Scientist: The target is a pyridoxamine 5'-phosphate oxidase family protein from Actinomycetota: MATDRNGLTVLTVDECLRLLTSHVPRVGRIAFVPDGRPVILPVNYLFHEGSVVFRSDPGSKMAAASACEHVAFEVDAIDPTWEEGWSVLVQGRGEQVTDPEELEHLEALPLRPWAPGAKAAYVRISSTQISGRRIE

The starting binder is a nanobody, numbered sequentially along its chain: EVQLQASGGGLVQAGGSLRLSCAASRSLDDLLYGGWYRQAPGKQRELVASISNDGTTNYPDSVKGRFAISRDNAENTVYLQMNSLKPEDTAVYYCNTLFPLSRAFWGQGTQVTVSS

Folding the sequences together gives this model.
């Protein structure tokens, strides 16, 4: 198994994809820099067709990720004893989903908004890099 | 956006070999992930081989040592070499790829039937 310079096991991309699609609960964090200040927000997500997808209110801080060329998404799980765990990082570009056929498919999936209210926008992070680590 | 064409399936006797091809409509130079999956009737689609952007490959125990994934950048194609085929390998085989800033779609499947 490959390790990084800190001794952590480097996950393969297929392992990262498996974790992104199968892990529950599907709660992660997005990070972006909309106005020179970093923002990190929790999101309910799905990994769908190679992208991280989440919902937001139009005009919110979360929706601003849809205009960012550089967005990061992170999800992890830590054993209750914190002796084992993993993390997955997706780097990519934010965009709003606007295609009506695509929206219809997304609306049928179990993707809940993070906060209550009318969450009309679907935002995706189209991947440019996927990486992960395991603590054993 | 990226079109995938899976081919090379067919009928083969147990112990035989087949090579499947997944031709992509774009260069593989920046491929993040290539994978071969299979689905038998009444079963879930399962991964049988993957290749990461750094060339790392992965296989489930059921096919390890018998199947090999590879890529040919000149032909924009990801291959699955299947050796020592067994009747339980009978399935529709699908390829999937992930490229930067692109959506990933399932291509058409190719039927592999292994007779005893």
């Amino acid at each position: 198994m490959a390790t990084d310079r800190n001794g952590l096991t480097v996950l393969t991309v297929d392992e990262c994809l498996r974790l992104l699609t199968s892990h529950v609960p599907r709660v992660g964090r997005i990070a972006f820099v909309p106005d020179g200040r970093p923002v990190i927000l929790p999101v309910n997500y799905l990994f769908h067709e190679g992208s991280v997808v989440f919902r937001s209110d139009p005009g919110s801080k979360m929706a601003a990720a849809s205009a960012c060329e550089h967005v990061a998404f992170e999800v992890d799980a830590i054993d209750p004893t914190w002796e084992e765990g993993w993390s997955v990082l997706v780097q990519g570009r934010g965009e709003q989903v606007t295609d009506p056929e695509e929206l219809e498919h997304l609306e049928a999936l179990p993707l809940r908004p993070w906060a209550p209210g009318a969450k009309a926008a679907y935002v995706r992070i189209s991947s440019t890099q996927i990486s992960g680590r395991r603590i054993e | 956006e990226v079109q995938l064409q899976a081919s090379g399936g067919g009928l083969v006797q147990a112990g035989g070999s087949l090579r499947l091809s997944c031709a992509a409509s774009r260069s593989l130079d920046d491929l993040l992930y290539g994978g071969w999956y299979r689905q038998a009737p009444g079963k879930q689609r399962e991964l049988v081989a993957s290749i990461s952007n750094d060339g790392t490959t992965n296989y489930p125990d059921s096919v390890k040592g018998r199947f090999a994934i590879s890529r040919d950048n000149a032909e924009n194609t990801v291959y699955l070499q299947m050796n020592s085929l067994k009747p339980e390998d009978t399935a529709v085989y699908y390829c999937n790829t992930l490229f930067p800033l692109s959506r990933a779609f399932w291509g058409q499947g190719t039927q592999v039937t292994v007779s005893s």

Where does it sit?

Colleague: Against a target helix bearing Val13, Asp14 and Leu17, the strand around Ser126 to Thr128, and the Glu49–Gly50 loop. All structures and binding effects here are predictions rather than measurements. Each trial is compared with the parent sequence, meaning the best design so far.

Scientist: The first trial puts alanine in place of Leu98 and leucine in place of Phe105. These CDR3 residues lie against the target's Gly50 and Glu49, respectively. What happens?

Colleague: The variant ranks far worse and cannot be placed reliably on the target. Both side chains shrink, perhaps leaving that loop poorly covered, but either edit could be responsible.

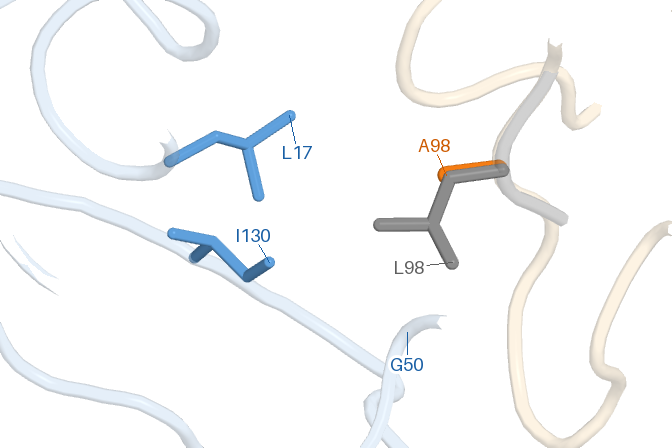
Alanine in place of Leu98, overlaid on the parent's pose near target Leu17, Gly50 and Ile130, with the old side chain gray, the new orange and the target blue. The close-ups each come from a single predicted structure, whose polar contacts are dashed; only those that persist from model to model count as bonds in the text.

Scientist: What about serine in place of Pro100 and lysine in place of Arg103? The proline grazes target Ser127 and Thr128, while the arginine forms salt bridges with Glu49 and Glu102 but sits near Arg124.

Colleague: The modelled interface improves, and both edits enter the parent sequence. Ser100 remains peripheral, Lys103 rests against Glu49, and binder Leu32 gains contact with Ser127. Less repulsion from Arg124 or a more flexible loop might outweigh the lost salt bridges.

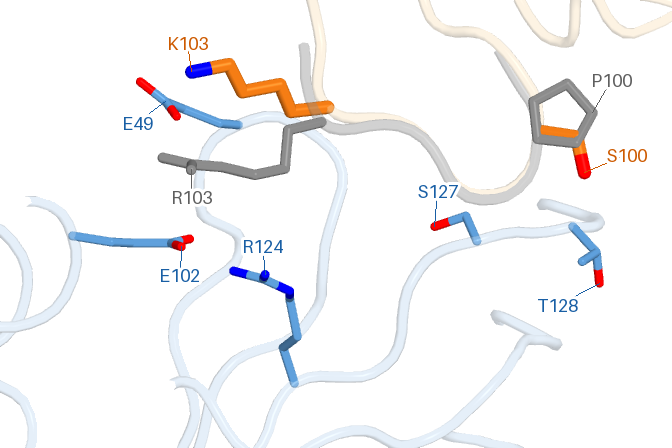
Serine in place of Pro100 and lysine in place of Arg103, with target Glu49, Glu102, Arg124, Ser127 and Thr128.

Scientist: And asparagine in place of Ser100, which only brushes that target strand?

Colleague: It ranks worse. Asn100 does press against Thr128, so added contact is no guarantee. A larger polar group may be costly to bury there.

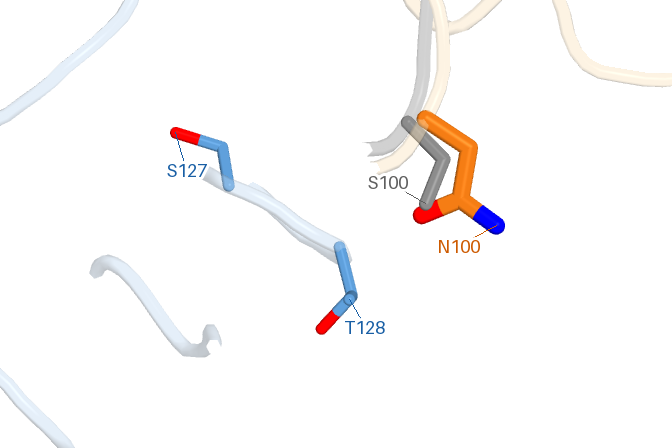
Asparagine in place of Ser100, beside target Ser127 and Thr128.

Scientist: Take glycine in place of Leu101, with arginine in place of Lys103. The leucine lies against target Arg93, Ser126 and Thr128 and makes a backbone hydrogen bond with Ser127. The lysine touches Glu49.

Colleague: The modelled interaction gets weaker. Arg103 forms a salt bridge with Glu49, and binder Ser100 bonds to Thr128's backbone, but binder Ser50 loses a hydrogen bond to Asp14. Gly101 keeps only its backbone bond. Lost leucine packing is a plausible cause, though the edits aren't separated.

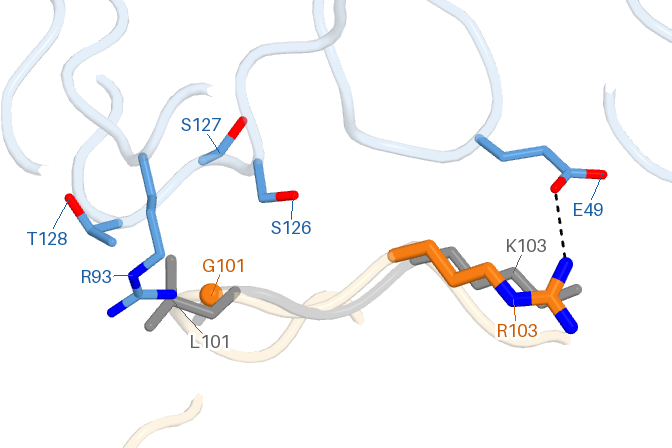
Glycine in place of Leu101 and arginine in place of Lys103, with target Glu49, Arg93 and Ser126 to Thr128.

Scientist: How about phenylalanine in place of Asn58 and tyrosine in place of Leu98? Asn58, in CDR2, hydrogen-bonds to target Asp14, and Leu98 covers Gly50.

Colleague: The pair is predicted to be strongly deleterious, with no dependable binding arrangement. Phenylalanine cannot supply that hydrogen bond, and either ring might crowd the interface.

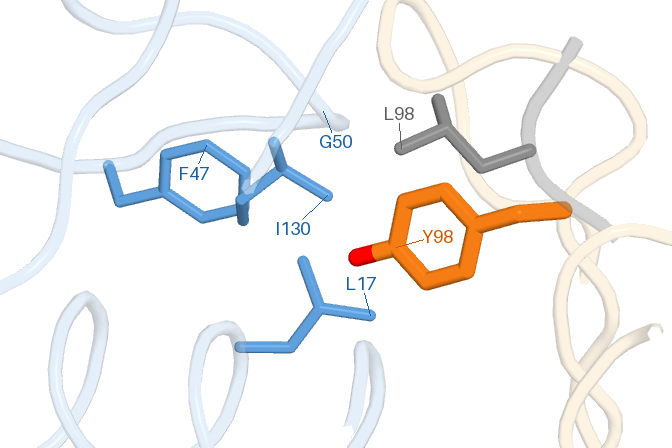
Tyrosine in place of Leu98, near target Leu17, Phe47, Gly50 and Ile130.

Scientist: Suppose glutamine goes in place of Asn53, a CDR2 residue that skims target Val13.

Colleague: That is predicted to be neutral, so Asn53 stays. The longer amide brushes Thr128 instead, suggesting that neither contributes much.

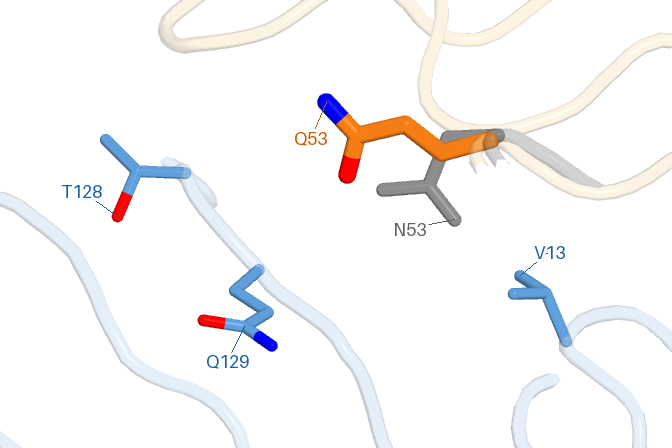
Glutamine in place of Asn53, near target Val13, Thr128 and Gln129.

Scientist: Next door, what about aspartate in place of Ser52? The serine touches target Val13 and hydrogen-bonds to its backbone.

Colleague: The modelled interaction gets stronger, and Asp52 joins the parent sequence. It keeps both contacts and adds Thr12, although binder Ser50 loses touch with Asp14. Val13 begins a helix, where exposed backbone NH groups and partial positive charge often welcome a carboxylate. That may explain the gain.

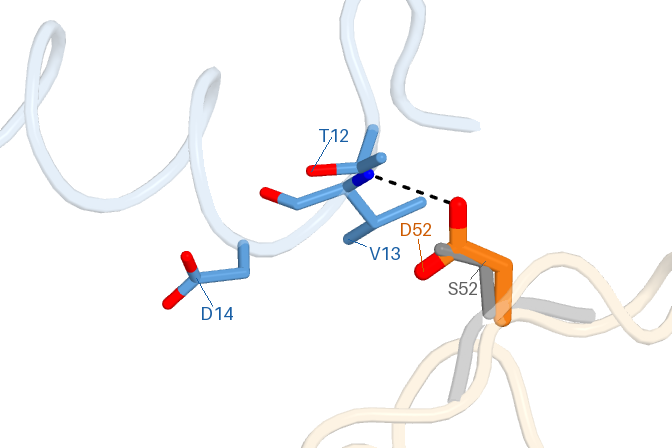
Aspartate in place of Ser52, beside target Thr12, Val13 and Asp14.

Scientist: Consider proline in place of Leu32 and tyrosine in place of Asn58. Leu32, in CDR1, contacts target Ser127 and Thr128. Asn58 now only grazes Thr12, Asp14, Glu15 and Arg18.

Colleague: This ranks far worse, and its position on the target becomes uncertain. Proline could distort CDR1, or tyrosine could be too bulky beside the helix.

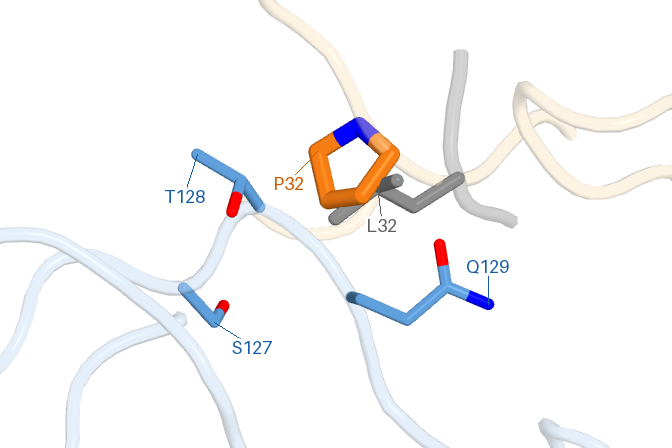
Proline in place of Leu32, near target Ser127, Thr128 and Gln129.

Scientist: And serine alone in place of that lightly engaged Asn58?

Colleague: The ranking is essentially unchanged, and the parent sequence keeps asparagine. Ser58 just reaches Thr12, so the amide seems dispensable in this background.

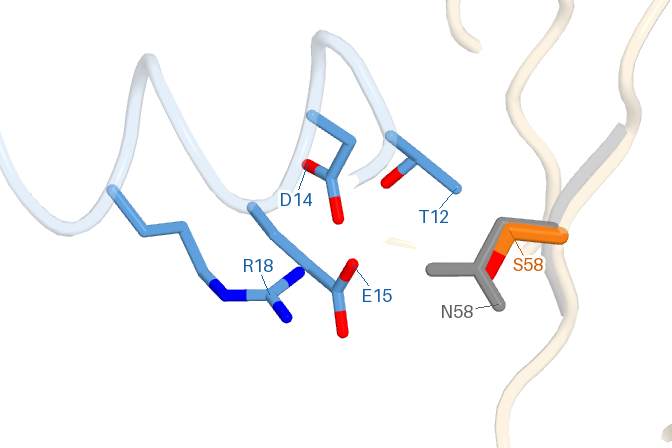
Serine in place of Asn58, near target Thr12, Asp14, Glu15 and Arg18.

Scientist: In CDR1, what about glycine in place of Leu32 and arginine in place of Tyr33? Leu32 meets the target strand, while Tyr33 lies across Val13, Asp14 and Leu17.

Colleague: The modelled interface deteriorates sharply, and no credible complex emerges. Glycine removes a packing side chain, and arginine brings charge toward hydrophobic Val13 and Leu17. Either might outweigh any attraction to Asp14.

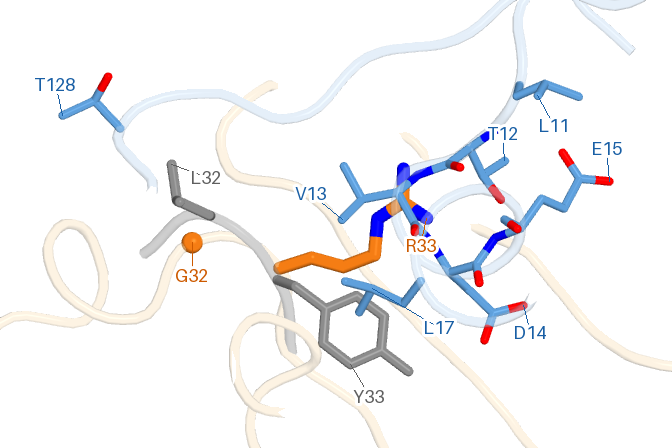
Glycine in place of Leu32 and arginine in place of Tyr33, overlaid on the parent's pose near target Leu11 to Glu15, Leu17 and Thr128.

Scientist: How does glutamine fare in place of Leu101, the residue against target Arg93, Ser126 and Thr128?

Colleague: It ranks far worse. Gln101 hydrogen-bonds to Arg93 and keeps the Ser127 backbone bond and Thr128 contact, but no longer packs against Arg93 or Ser126. A polar bond apparently cannot replace leucine's nonpolar fit.

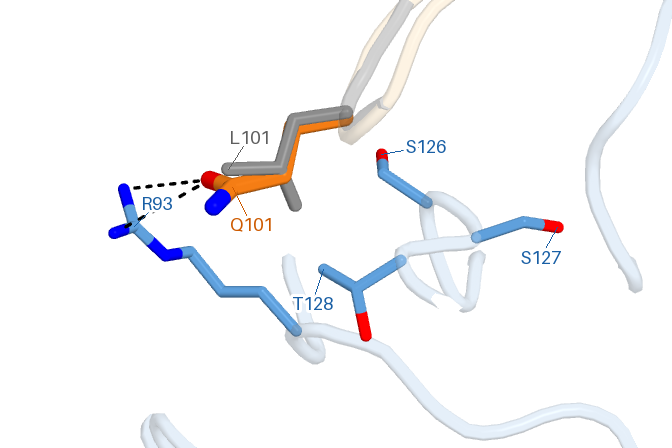
Glutamine in place of Leu101, with target Arg93, Ser126, Ser127 and Thr128.

Scientist: What of threonine in place of Asp52 and proline in place of Ser100? Asp52 engages target Thr12 and Val13, while Ser100 skirts Ser127 and Thr128.

Colleague: Together they are predicted to be strongly deleterious, leaving the docking unresolved. The starting design accommodates Pro100, which casts some suspicion on the branched, uncharged threonine, but neither edit is isolated.

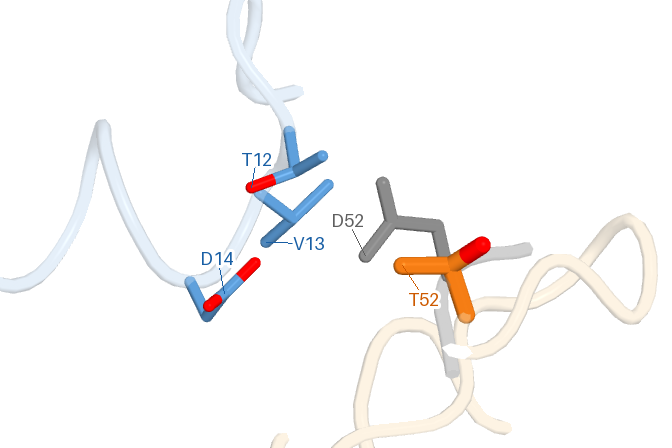
Threonine in place of Asp52, beside target Thr12, Val13 and Asp14.

Scientist: Now take leucine in place of Asn58, at the edge of the target helix, and isoleucine in place of Leu101, against Arg93 and the strand.

Colleague: The variant ranks far worse, with no trustworthy placement. Leucine may suit the charged helix surface poorly, and isoleucine's different branching may disturb the packing.

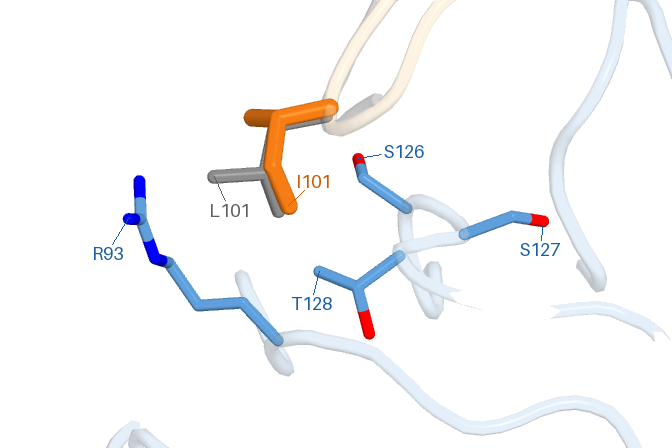
Isoleucine in place of Leu101, near target Arg93, Ser126, Ser127 and Thr128.

Scientist: What about serine in place of Asp29 and methionine in place of Ala104? Asp29, in CDR1, has no lasting target contact. Ala104, in CDR3, touches target Glu49 and shares a backbone hydrogen bond with it.

Colleague: The modelled interface improves, and both are carried forward. Ser29 still makes no steady contact, and Met104 keeps alanine's interactions, so the contacts don't explain the gain. Fuller packing or less negative charge near an acidic target could contribute.

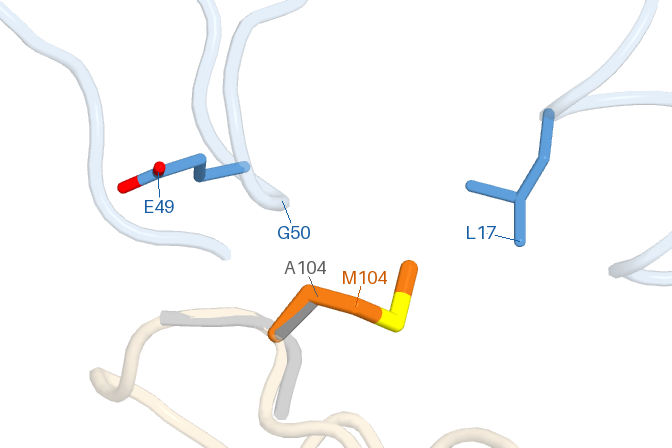
Methionine in place of Ala104, near target Leu17, Glu49 and Gly50.

Scientist: And isoleucine by itself in place of Leu101, which still meets target Arg93, Ser126 and Thr128?

Colleague: The modelled interaction gets weaker. Ile101 retains Arg93, Thr128 and the Ser127 backbone bond but loses Ser126. Binder Lys103 also trades the Glu102 salt bridge it has in this parent for contact with Glu49. Shape seems to matter as well as hydrophobicity.

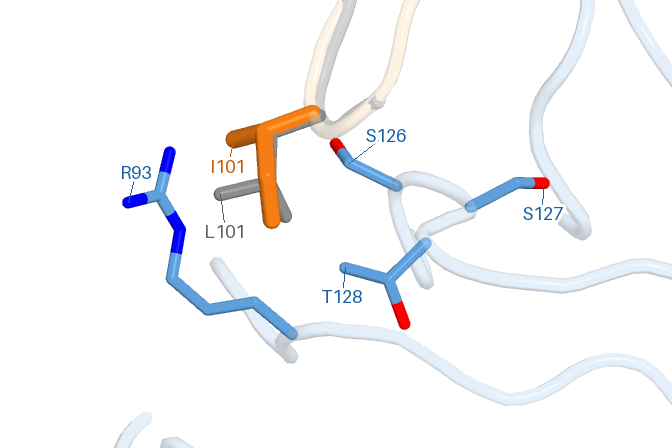
Isoleucine in place of Leu101, with target Arg93 and Ser126 to Thr128.

Scientist: Which design comes out best overall?

Colleague: The one carrying Ser29, Asp52, Ser100, Lys103 and Met104. It ranks far better than the start, with a confidently predicted interface: EVQLQASGGGLVQAGGSLRLSCAASRSLSDLLYGGWYRQAPGKQRELVASIDNDGTTNYPDSVKGRFAISRDNAENTVYLQMNSLKPEDTAVYYCNTLFSLSKMFWGQGTQVTVSS

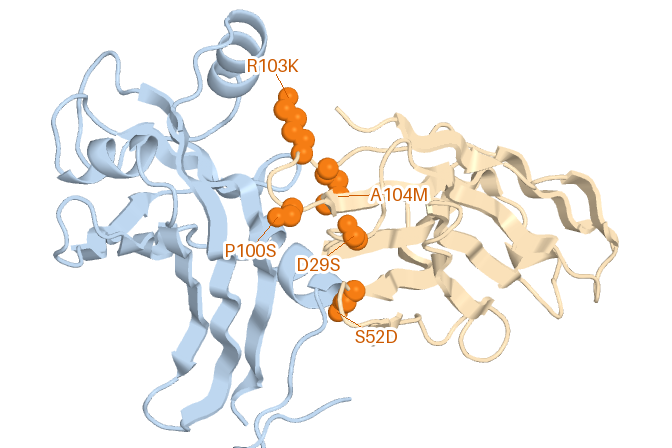
The final complex, with the target pale blue, the binder pale orange and side chains that differ from the start as orange spheres.

Scientist: So what does this target want from a binder?

Colleague: The predictions favor leucine at binder position 101, against target Arg93, Ser126 and Thr128, and aspartate at 52, at the start of the target helix. Backbone bonds from binder positions 101 and 104 hold target Ser127 and Glu49.

They also favor keeping the binder's Leu32 against the strand, Tyr33 over the helix and Leu98 on Gly50, though these change only in paired edits. Ser100 with Lys103, and Ser29 with Met104, are likewise supported as pairs, with the lysine reaching target Glu102.

Binder position 58 accepts a small polar residue, while every variant with a bulky hydrophobic one there ranks far worse, always alongside another edit. The clearest things to avoid are glutamine or isoleucine at 101 and asparagine at 100, since each weakens the modelled interaction on its own.